# Side-chain swaps in an antibody Fv against a Brevundimonas HMA domain

The target was an HMA domain-containing protein from Brevundimonas: MISLNIPKIRCGGCVASVEKAVLSVDPAARITADVPARRVEVETTATAQSLSDALAAAGYPVQEN

The starting binder was an antibody Fv: VH: QVQLVQSGAEVKKPGSSVKVSCKASGGTISSARISWVRQAPGQGLEWMGWILLIIDKTNYAQKFQGRVIITADESSNTAYMELNSLKSEDTAVYYCAKKNKLYSVTSGSRDRRYEVIWGQGTMVTVSS VL: DIVLTQTPLSLPVSLGDQASISCRSSQSLLQSNGLTYLHWYLQKPGQSPKLLIYKVSNRQSGVPDRFSGSGSGTDFTLKISRVEAEDLGVYFCSQDTHKHPPTFGAGTKLELK

Folding the sequences together gives this model.
């Protein structure tokens, strides 16, 4: 389970773009989005770095706490 | 709340094709994995393939490679499975299934429930 | 492909009995992320499968606590502590381990003696 803070998630349309980026890395990933918290949780065998890179390229950079 | 409604039963002759539809309501199919599974009478379940429309990816079981075509239409929120060159052994109930990916609009809430929604099944009978 | 072998194939019971169903996989289902995607379904006559237990031991919403799942690696068990009439039907284990085709056990028919 990988938890990612993504400040640019604001609505369902943002979630779809984030899902597309994650699924492009791992099509078997399971994604749960918490839009108010600006966070997604990803069940995957992919690395956090590979997800972060794909999300940044899609315009949704991951923020470190 | 999410439902998958499949097209009605069909009777087909050997050598023909069938196309079964699976319409989703209460949720989008674009980011969901839609799987197709069949069950011959008195037999177990057999996975045929899946489509993940948002990334334009399909994956077929080796047994059906070359005979099955899985597609989806985002505008009608409907997935399709077409099976060609039908034989009597293809007589089965065909199911679509969707793994529900949920998101929360409630702050601090994380819904990690694993949900799989099945269509009602479509009986396809192949007889001469 | 990962083969799931269920035993027994038929399990006659009386109402109120404890029931136990085994599912054995041809290889370990433990993934590098520490997760095991082994699930249990119930299919009643004329109905589509209904998910009972996901990821070995997690009960789906609405499933009574008399159902429990356990196991690891290659050996998995579904238990029903007190069988009720609504529990009769065919139970399947299934797996959808990453990078493997999904597969299903042949089923165990839970039926009255």
């Amino acid at each position: 389970m990988i938890s990612l803070n993504i400040p640019k998630i604001r609505c369902g349309g943002c979630v779809a773009s984030v899902e597309k980026a994650v699924l492009s890395v791992d099509p078997a990933a399971r994604i749960t989005a918490d839009v108010p918290a600006r966070r997604v949780e990803v069940e995957t065998t992919a690395t956090a770095q590979s997800l972060s890179d794909a999300l940044a390229a899609a315009g949704y950079p991951v923020q470190e706490n | 709340q999410v439902q998958l409604v499949q097209s009605g039963a069909e009777v087909k002759k050997p050598g023909s094709s069938v196309k079964v539809s699976c319409k989703a309501s209460g949720g989008t199919i674009s980011s969901a994995r839609i799987s197709w599974v069949r069950q011959a009478p008195g037999q177990g379940l057999e996975w045929m393939g899946w489509i993940l429309l948002i990334i334009d990816k399909t994956n077929y079981a080796q047994k059906f490679q070359g005979r099955v075509i899985i597609t989806a239409d985002e505008s009608s929120n409907t997935a399709y499975m077409e099976l060609n060159s039908l034989k009597s052994e293809d007589t089965a109930v065909y199911y679509c299934a969707k793994k529900n990916k949920l998101y929360s609009v409630t702050s601090g809430s994380r819904d990690r429930r694993y949900e799989v929604i099945w269509g009602q099944g479509t009986m396809v009978t192949v007889s001469s | 492909d990962i083969v799931l072998t269920q035993t027994p194939l038929s399990l006659p019971v009386s109402l109120g009995d404890q029931a136990s169903i085994s599912c054995r996989s041809s290889q370990s289902l433990l993934q590098s992320n520490g997760l095991t995607y082994l699930h249990w379904y119930l299919q009643k006559p004329g109905q589509s499968p209904k998910l009972l237990i996901y990821k070995v031991s997690n009960r789906q919403s609405g499933v009574p606590d008399r159902f429990s799942g356990s196991g690891s690696g290659t050996d998995f068990t579904l238990k029903i502590s007190r069988v009720e009439a609504e529990d009769l039907g065919v139970y399947f284990c299934s797996q959808d381990t990453h990078k493997h085709p999904p597969t299903f056990g042949a089923g165990t028919k839970l039926e009255l003696k």

Residues are numbered sequentially along each chain. All structures and binding outcomes here were computed, not measured.

The target site comprised a helix face (V15 to S24), a loop around P27, a strand (R30 to D34) and a neighboring stretch (E41 to T45). Heavy-chain loops covered the helix and strand, while light-chain loops gathered around E43 to T45. Each mutant was compared with the incumbent, the best design so far.

## Heavy-chain S31→N/L52→Y/Y114→L, light-chain L35→T

Heavy-chain S31 and Y114 hydrogen-bonded to target E19 and R30, respectively, and L52 lay against target L23 and P27. Light-chain L35 met target E43.

According to the prediction, this mutant bound far worse than the incumbent. It could not be placed reliably on the target, so no single swap could be blamed.

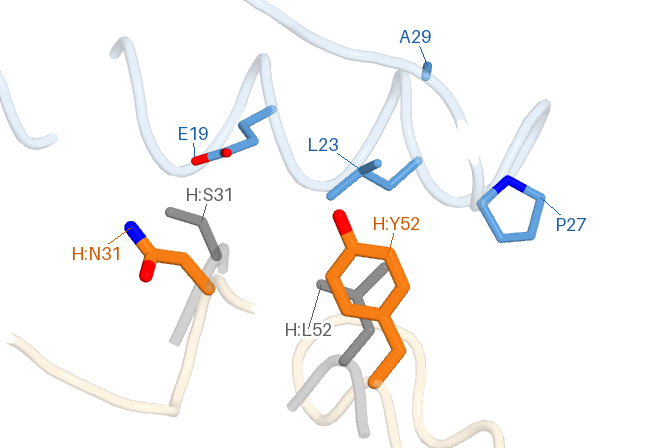
Heavy-chain L52→Y/S31→N, with old side chains gray, new ones orange, and target E19, L23, P27 and A29 blue. The close-ups each come from a single predicted structure, whose polar contacts are dashed; the description keeps to bonds found in a majority of the models.

## Heavy-chain S107→N/S109→L/Y114→F, light-chain D96→L

Heavy-chain S107 touched target P36, while S109 had no steady partner. Heavy-chain Y114 and light-chain D96 held target R30 by a hydrogen bond and a salt bridge.

The predicted outcome was a decline in binding. The geometry was uncertain, but removing two polar partners of one arginine may have contributed.

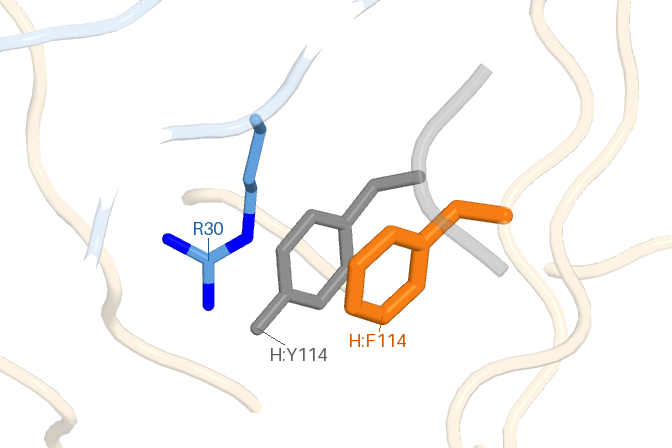
Heavy-chain Y114→F beside target R30.

## Heavy-chain L52→F/D111→R

Heavy-chain L52 rested on target L23 and P27, whereas D111 only grazed target T32.

With these swaps introduced, predicted affinity fell sharply, and no dependable complex emerged. Either the bulkier ring or the reversed charge could have been responsible.

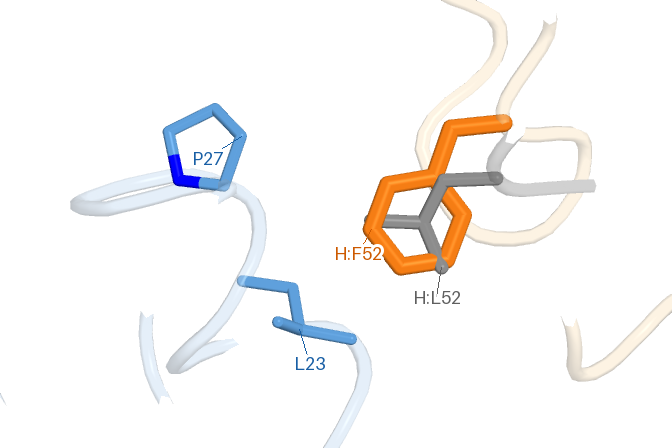
Heavy-chain L52→F beside target L23 and P27.

## Heavy-chain L52→F, light-chain H98→F

The same heavy-chain swap was paired with replacement of light-chain H98, which hydrogen-bonded to the target A28 backbone and touched target T44 and T45.

This mutant was expected to bind much less tightly than the incumbent. Its placement was unresolved, though the recurring phenylalanine hinted at crowding around heavy-chain position 52.

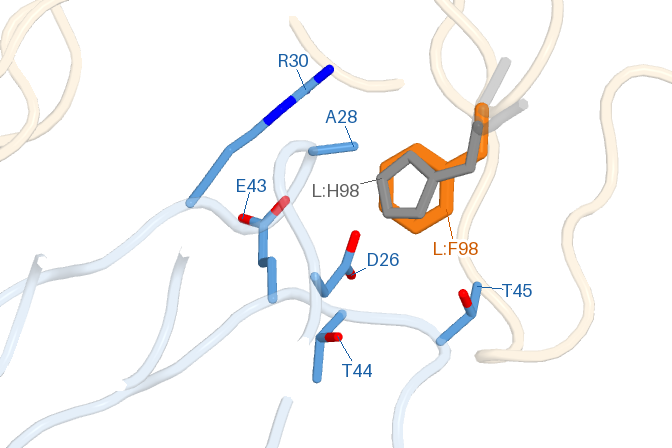
Light-chain H98→F near target A28, T44 and T45.

## Heavy-chain S31→G/L52→Q/I55→V/Y103→W

All four old residues met the target helix: S31 at target E19, L52 and I55 around target L23, and Y103 at target V15.

The swaps greatly reduced predicted affinity. Without a trustworthy structure the cause stayed open, although polar glutamine seemed a poor match for a nonpolar patch.

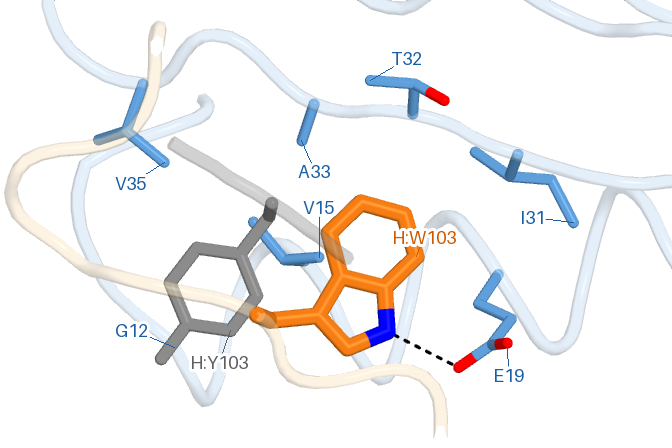
Heavy-chain Y103→W near target V15, E19 and I31.

## Heavy-chain I55→L/S109→D/R110→S, light-chain Y37→W

Heavy-chain I55 covered target L23, S24 and P27, S109 lacked a partner, and R110 formed a salt bridge with target E41. Light-chain Y37 touched target R30 and hydrogen-bonded to target E43.

The incumbent remained by far the better predicted binder. The mutant's position was uncertain, but it had given up partners for two target glutamates, a plausible cost.

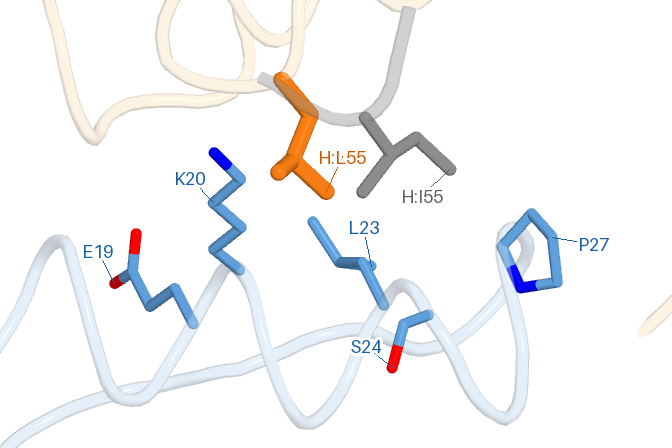
Heavy-chain I55→L near target L23, S24 and P27.

## Heavy-chain S31→H

Heavy-chain S31, in CDR-H1, offered a hydrogen bond to target E19.

According to the prediction, the histidine mutant bound far better, and it became the incumbent. Its ring kept the hydrogen bond while lying against target A16 and E19, probably filling space that serine left empty.

Elsewhere, heavy-chain K101 gained contact with target L23 and hydrogen bonds to the target A28 and A29 backbone. Heavy-chain R33 lost its bond to target P27, and light-chain Y37 and D96 released target R30, so the benefit may have involved a wider resettling.

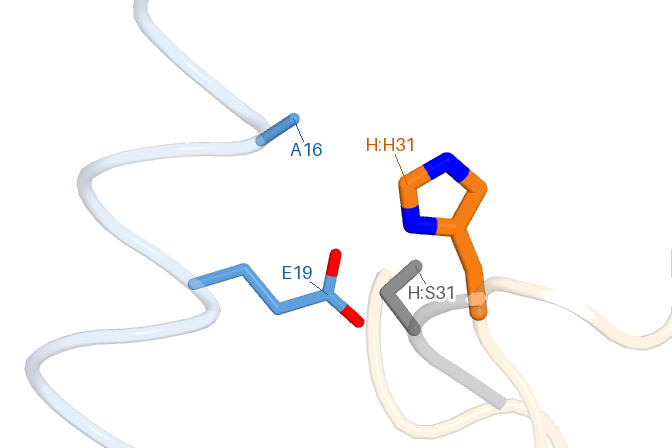
Heavy-chain S31→H beside target A16 and E19.

## Heavy-chain L102→G/S104→D/V105→I, light-chain L35→A

In CDR-H3, L102 nestled against target V15, E19 and I31, and S104 grazed target A33. Heavy-chain V105 touched target T32 and paired backbones with target A33. Light-chain L35 met target E43.

The computed outcome was a steep decline in binding. Glycine made no steady contact, and the other new residues touched the target only lightly. Lost nonpolar packing and the missing backbone bond were likely causes.

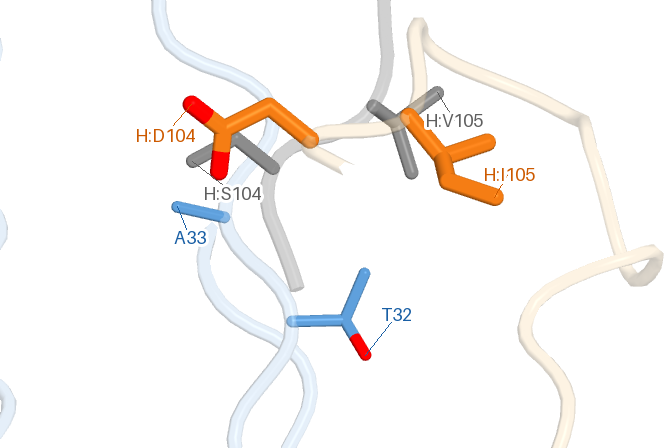
Heavy-chain V105→I/S104→D beside target T32 and A33.

## Heavy-chain S104→I/D111→S

Heavy-chain S104 only brushed target A33, and D111 had no steady partner.

With both swaps introduced, predicted affinity rose, and both were carried forward. Isoleucine reached target V15, while the new serine stayed out of contact. Heavy-chain K101 added a hydrogen bond to the target P27 backbone as heavy-chain K57 left that proline. Covering the nonpolar valine was a plausible explanation, though neither swap was tested alone.

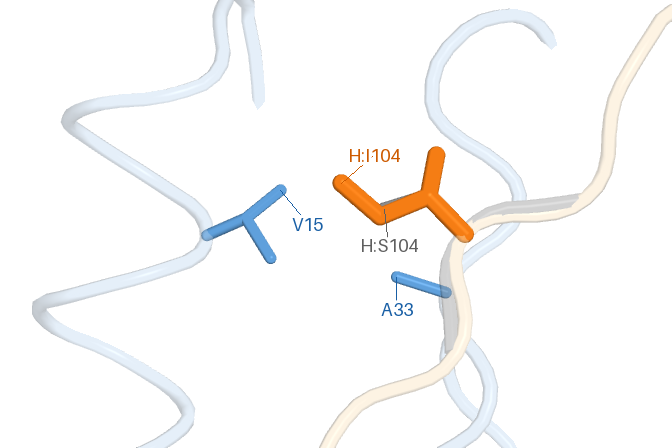
Heavy-chain S104→I beside target V15 and A33.

## Heavy-chain R113→E

Heavy-chain R113 made glancing contact with target R30.

The mutant was expected to bind about as well as the incumbent and was not kept. Glutamate formed no salt bridge with the target arginine, suggesting that this side chain was poorly placed for its charge to matter.

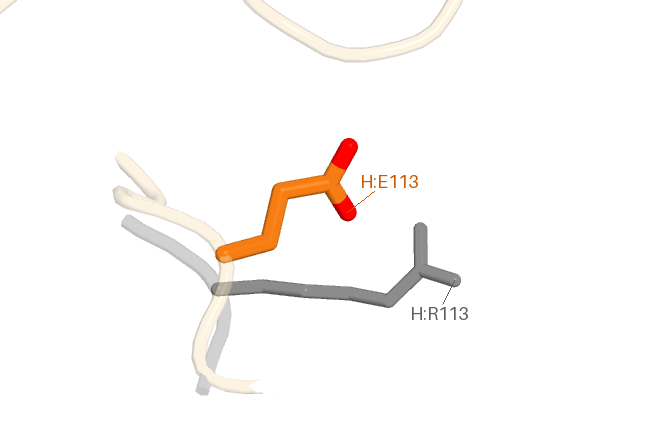
Heavy-chain R113→E, with no target residue near enough to draw.

## Heavy-chain K101→R

Heavy-chain K101 lay along target L23, hydrogen-bonded to the backbone of target P27, A28 and A29, and paired backbones with target I31.

The swap reduced predicted affinity. Arginine lost the bonds to target P27 and A29 and brought its positive charge near target R30. Lysine's compact ammonium group apparently fitted the loop's carbonyls better than a broad, flat guanidinium.

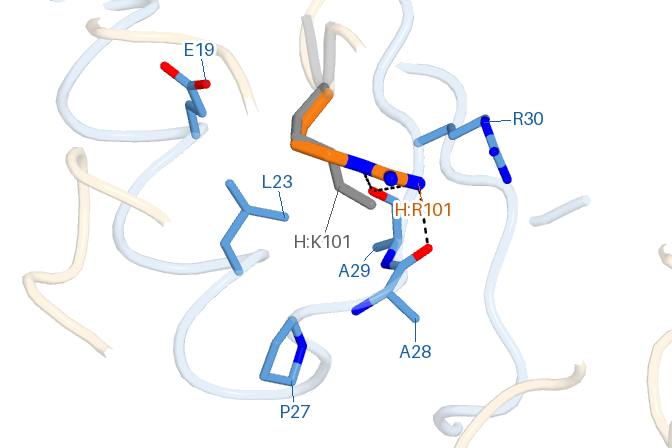
Heavy-chain K101→R near target L23 and P27 to R30.

## Heavy-chain R112→F

In the incumbent, heavy-chain R112 only skimmed target M1 and E43.

The mutant roughly matched the incumbent in predicted binding and was set aside. Phenylalanine just reached target T32, so one marginal contact seemed to have replaced another.

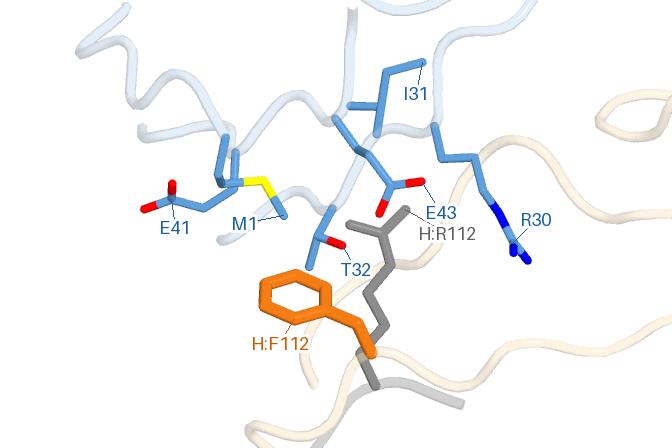
Heavy-chain R112→F near target M1, T32 and E43.

## Heavy-chain H31→Y/L102→T/R110→P/R113→N

Heavy-chain H31 hydrogen-bonded to target E19, and L102 contacted target V15, E19 and I31. Heavy-chain R110 now had no steady partner, and R113 grazed target R30.

According to the prediction, this mutant bound far worse. Tyrosine kept histidine's packing but lost its hydrogen bond, while threonine bonded to target E19 but left target V15. Proline made no steady contact and asparagine very little. The losses along the helix may have mattered, as may a loop stiffened by proline.

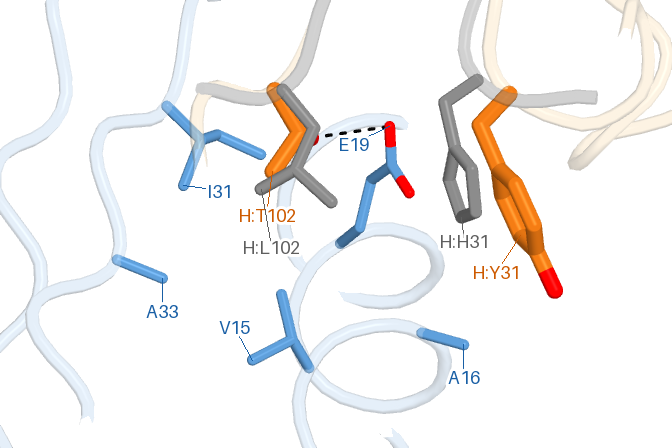
Heavy-chain L102→T/H31→Y near target V15, A16, E19 and I31.

## Heavy-chain L52→V/Y103→G/R112→F, light-chain Q31→E

Heavy-chain L52 rested on target L23 and P27, and R112 skimmed target M1 and E43. Heavy-chain Y103 touched target T32 and paired backbones with target I31 and A33. Light-chain Q31 met target T45.

The predicted outcome was improved binding, and all four swaps entered the incumbent. Glycine preserved the backbone pairing, and phenylalanine settled across target R30, I31 and T32. Valine touched its patch only lightly, and glutamate still met target T45. Because R112→F alone had been neutral, removing the tyrosine may have made room for the new ring, although this pairing was never isolated.

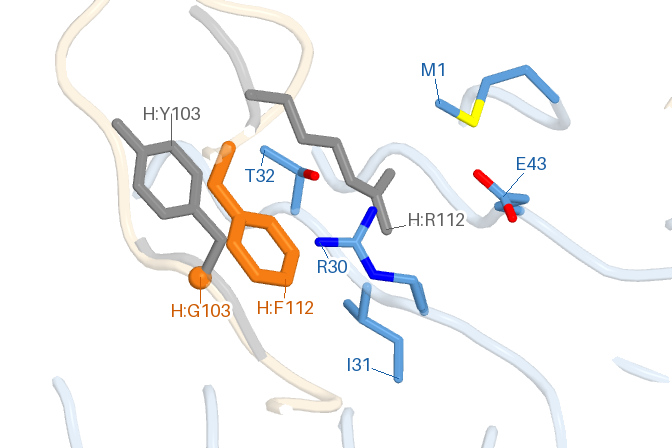
Heavy-chain Y103→G/R112→F near target R30, I31 and T32.

## Heavy-chain F112→L, light-chain H98→Y

Heavy-chain F112 covered target R30 to T32. Light-chain H98 touched target A28 and hydrogen-bonded to target T45.

This mutant was expected to bind less tightly. Leucine gained backbone hydrogen bonds but packed only against target R30. Tyrosine spread farther, trading the target T45 bond for bonds to the target A28 and E43 backbone. Heavy-chain R110 lost a salt bridge with target E41. The losses presumably outweighed the gains, but the contacts alone did not settle why.

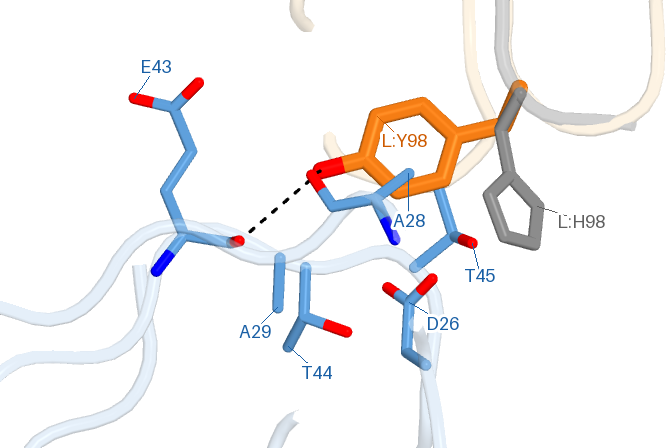
Light-chain H98→Y near target D26, A28 and E43 to T45.

## The final design

The best design carried heavy-chain S31→H/L52→V/Y103→G/S104→I/D111→S/R112→F and light-chain Q31→E. It had a confidently modelled interface and was predicted to bind far better than the start.

Its sequence was: VH: QVQLVQSGAEVKKPGSSVKVSCKASGGTISHARISWVRQAPGQGLEWMGWIVLIIDKTNYAQKFQGRVIITADESSNTAYMELNSLKSEDTAVYYCAKKNKLGIVTSGSRSFRYEVIWGQGTMVTVSS VL: DIVLTQTPLSLPVSLGDQASISCRSSQSLLESNGLTYLHWYLQKPGQSPKLLIYKVSNRQSGVPDRFSGSGSGTDFTLKISRVEAEDLGVYFCSQDTHKHPPTFGAGTKLELK

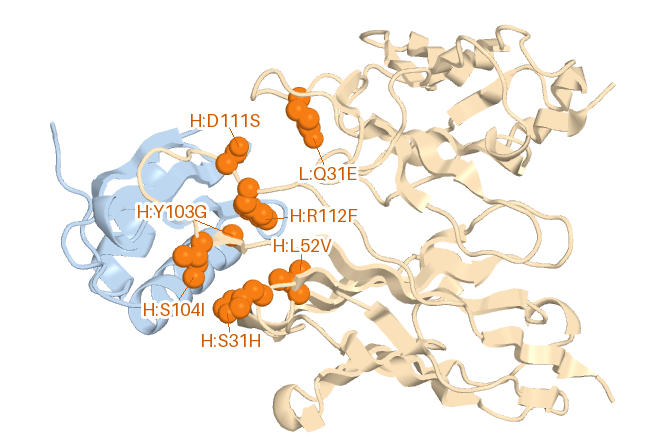
The final complex, with the target pale blue, the binder pale orange and the changed side chains as orange spheres.

## What the target wanted

Along the target helix, the predictions favored heavy-chain H31, which both packed and hydrogen-bonded at target E19, and aliphatic residues at heavy-chain 54, 55, 102 and 104. At the target P27 loop, they preferred lysine to arginine at heavy-chain 101.

Along the target strand, they favored backbone pairing through heavy-chain 101, 103 and 105, with phenylalanine at 112 accompanying glycine at 103. Polar light-chain N33, Y37, K55 and H98 held target E43 to T45, and heavy-chain R110 paired with target E41.

The predictions disfavored mutants with aromatic or polar residues at heavy-chain 52, smaller residues at heavy-chain 102, or larger rings at light-chain 98. These cautions remained tentative because each swap came with others.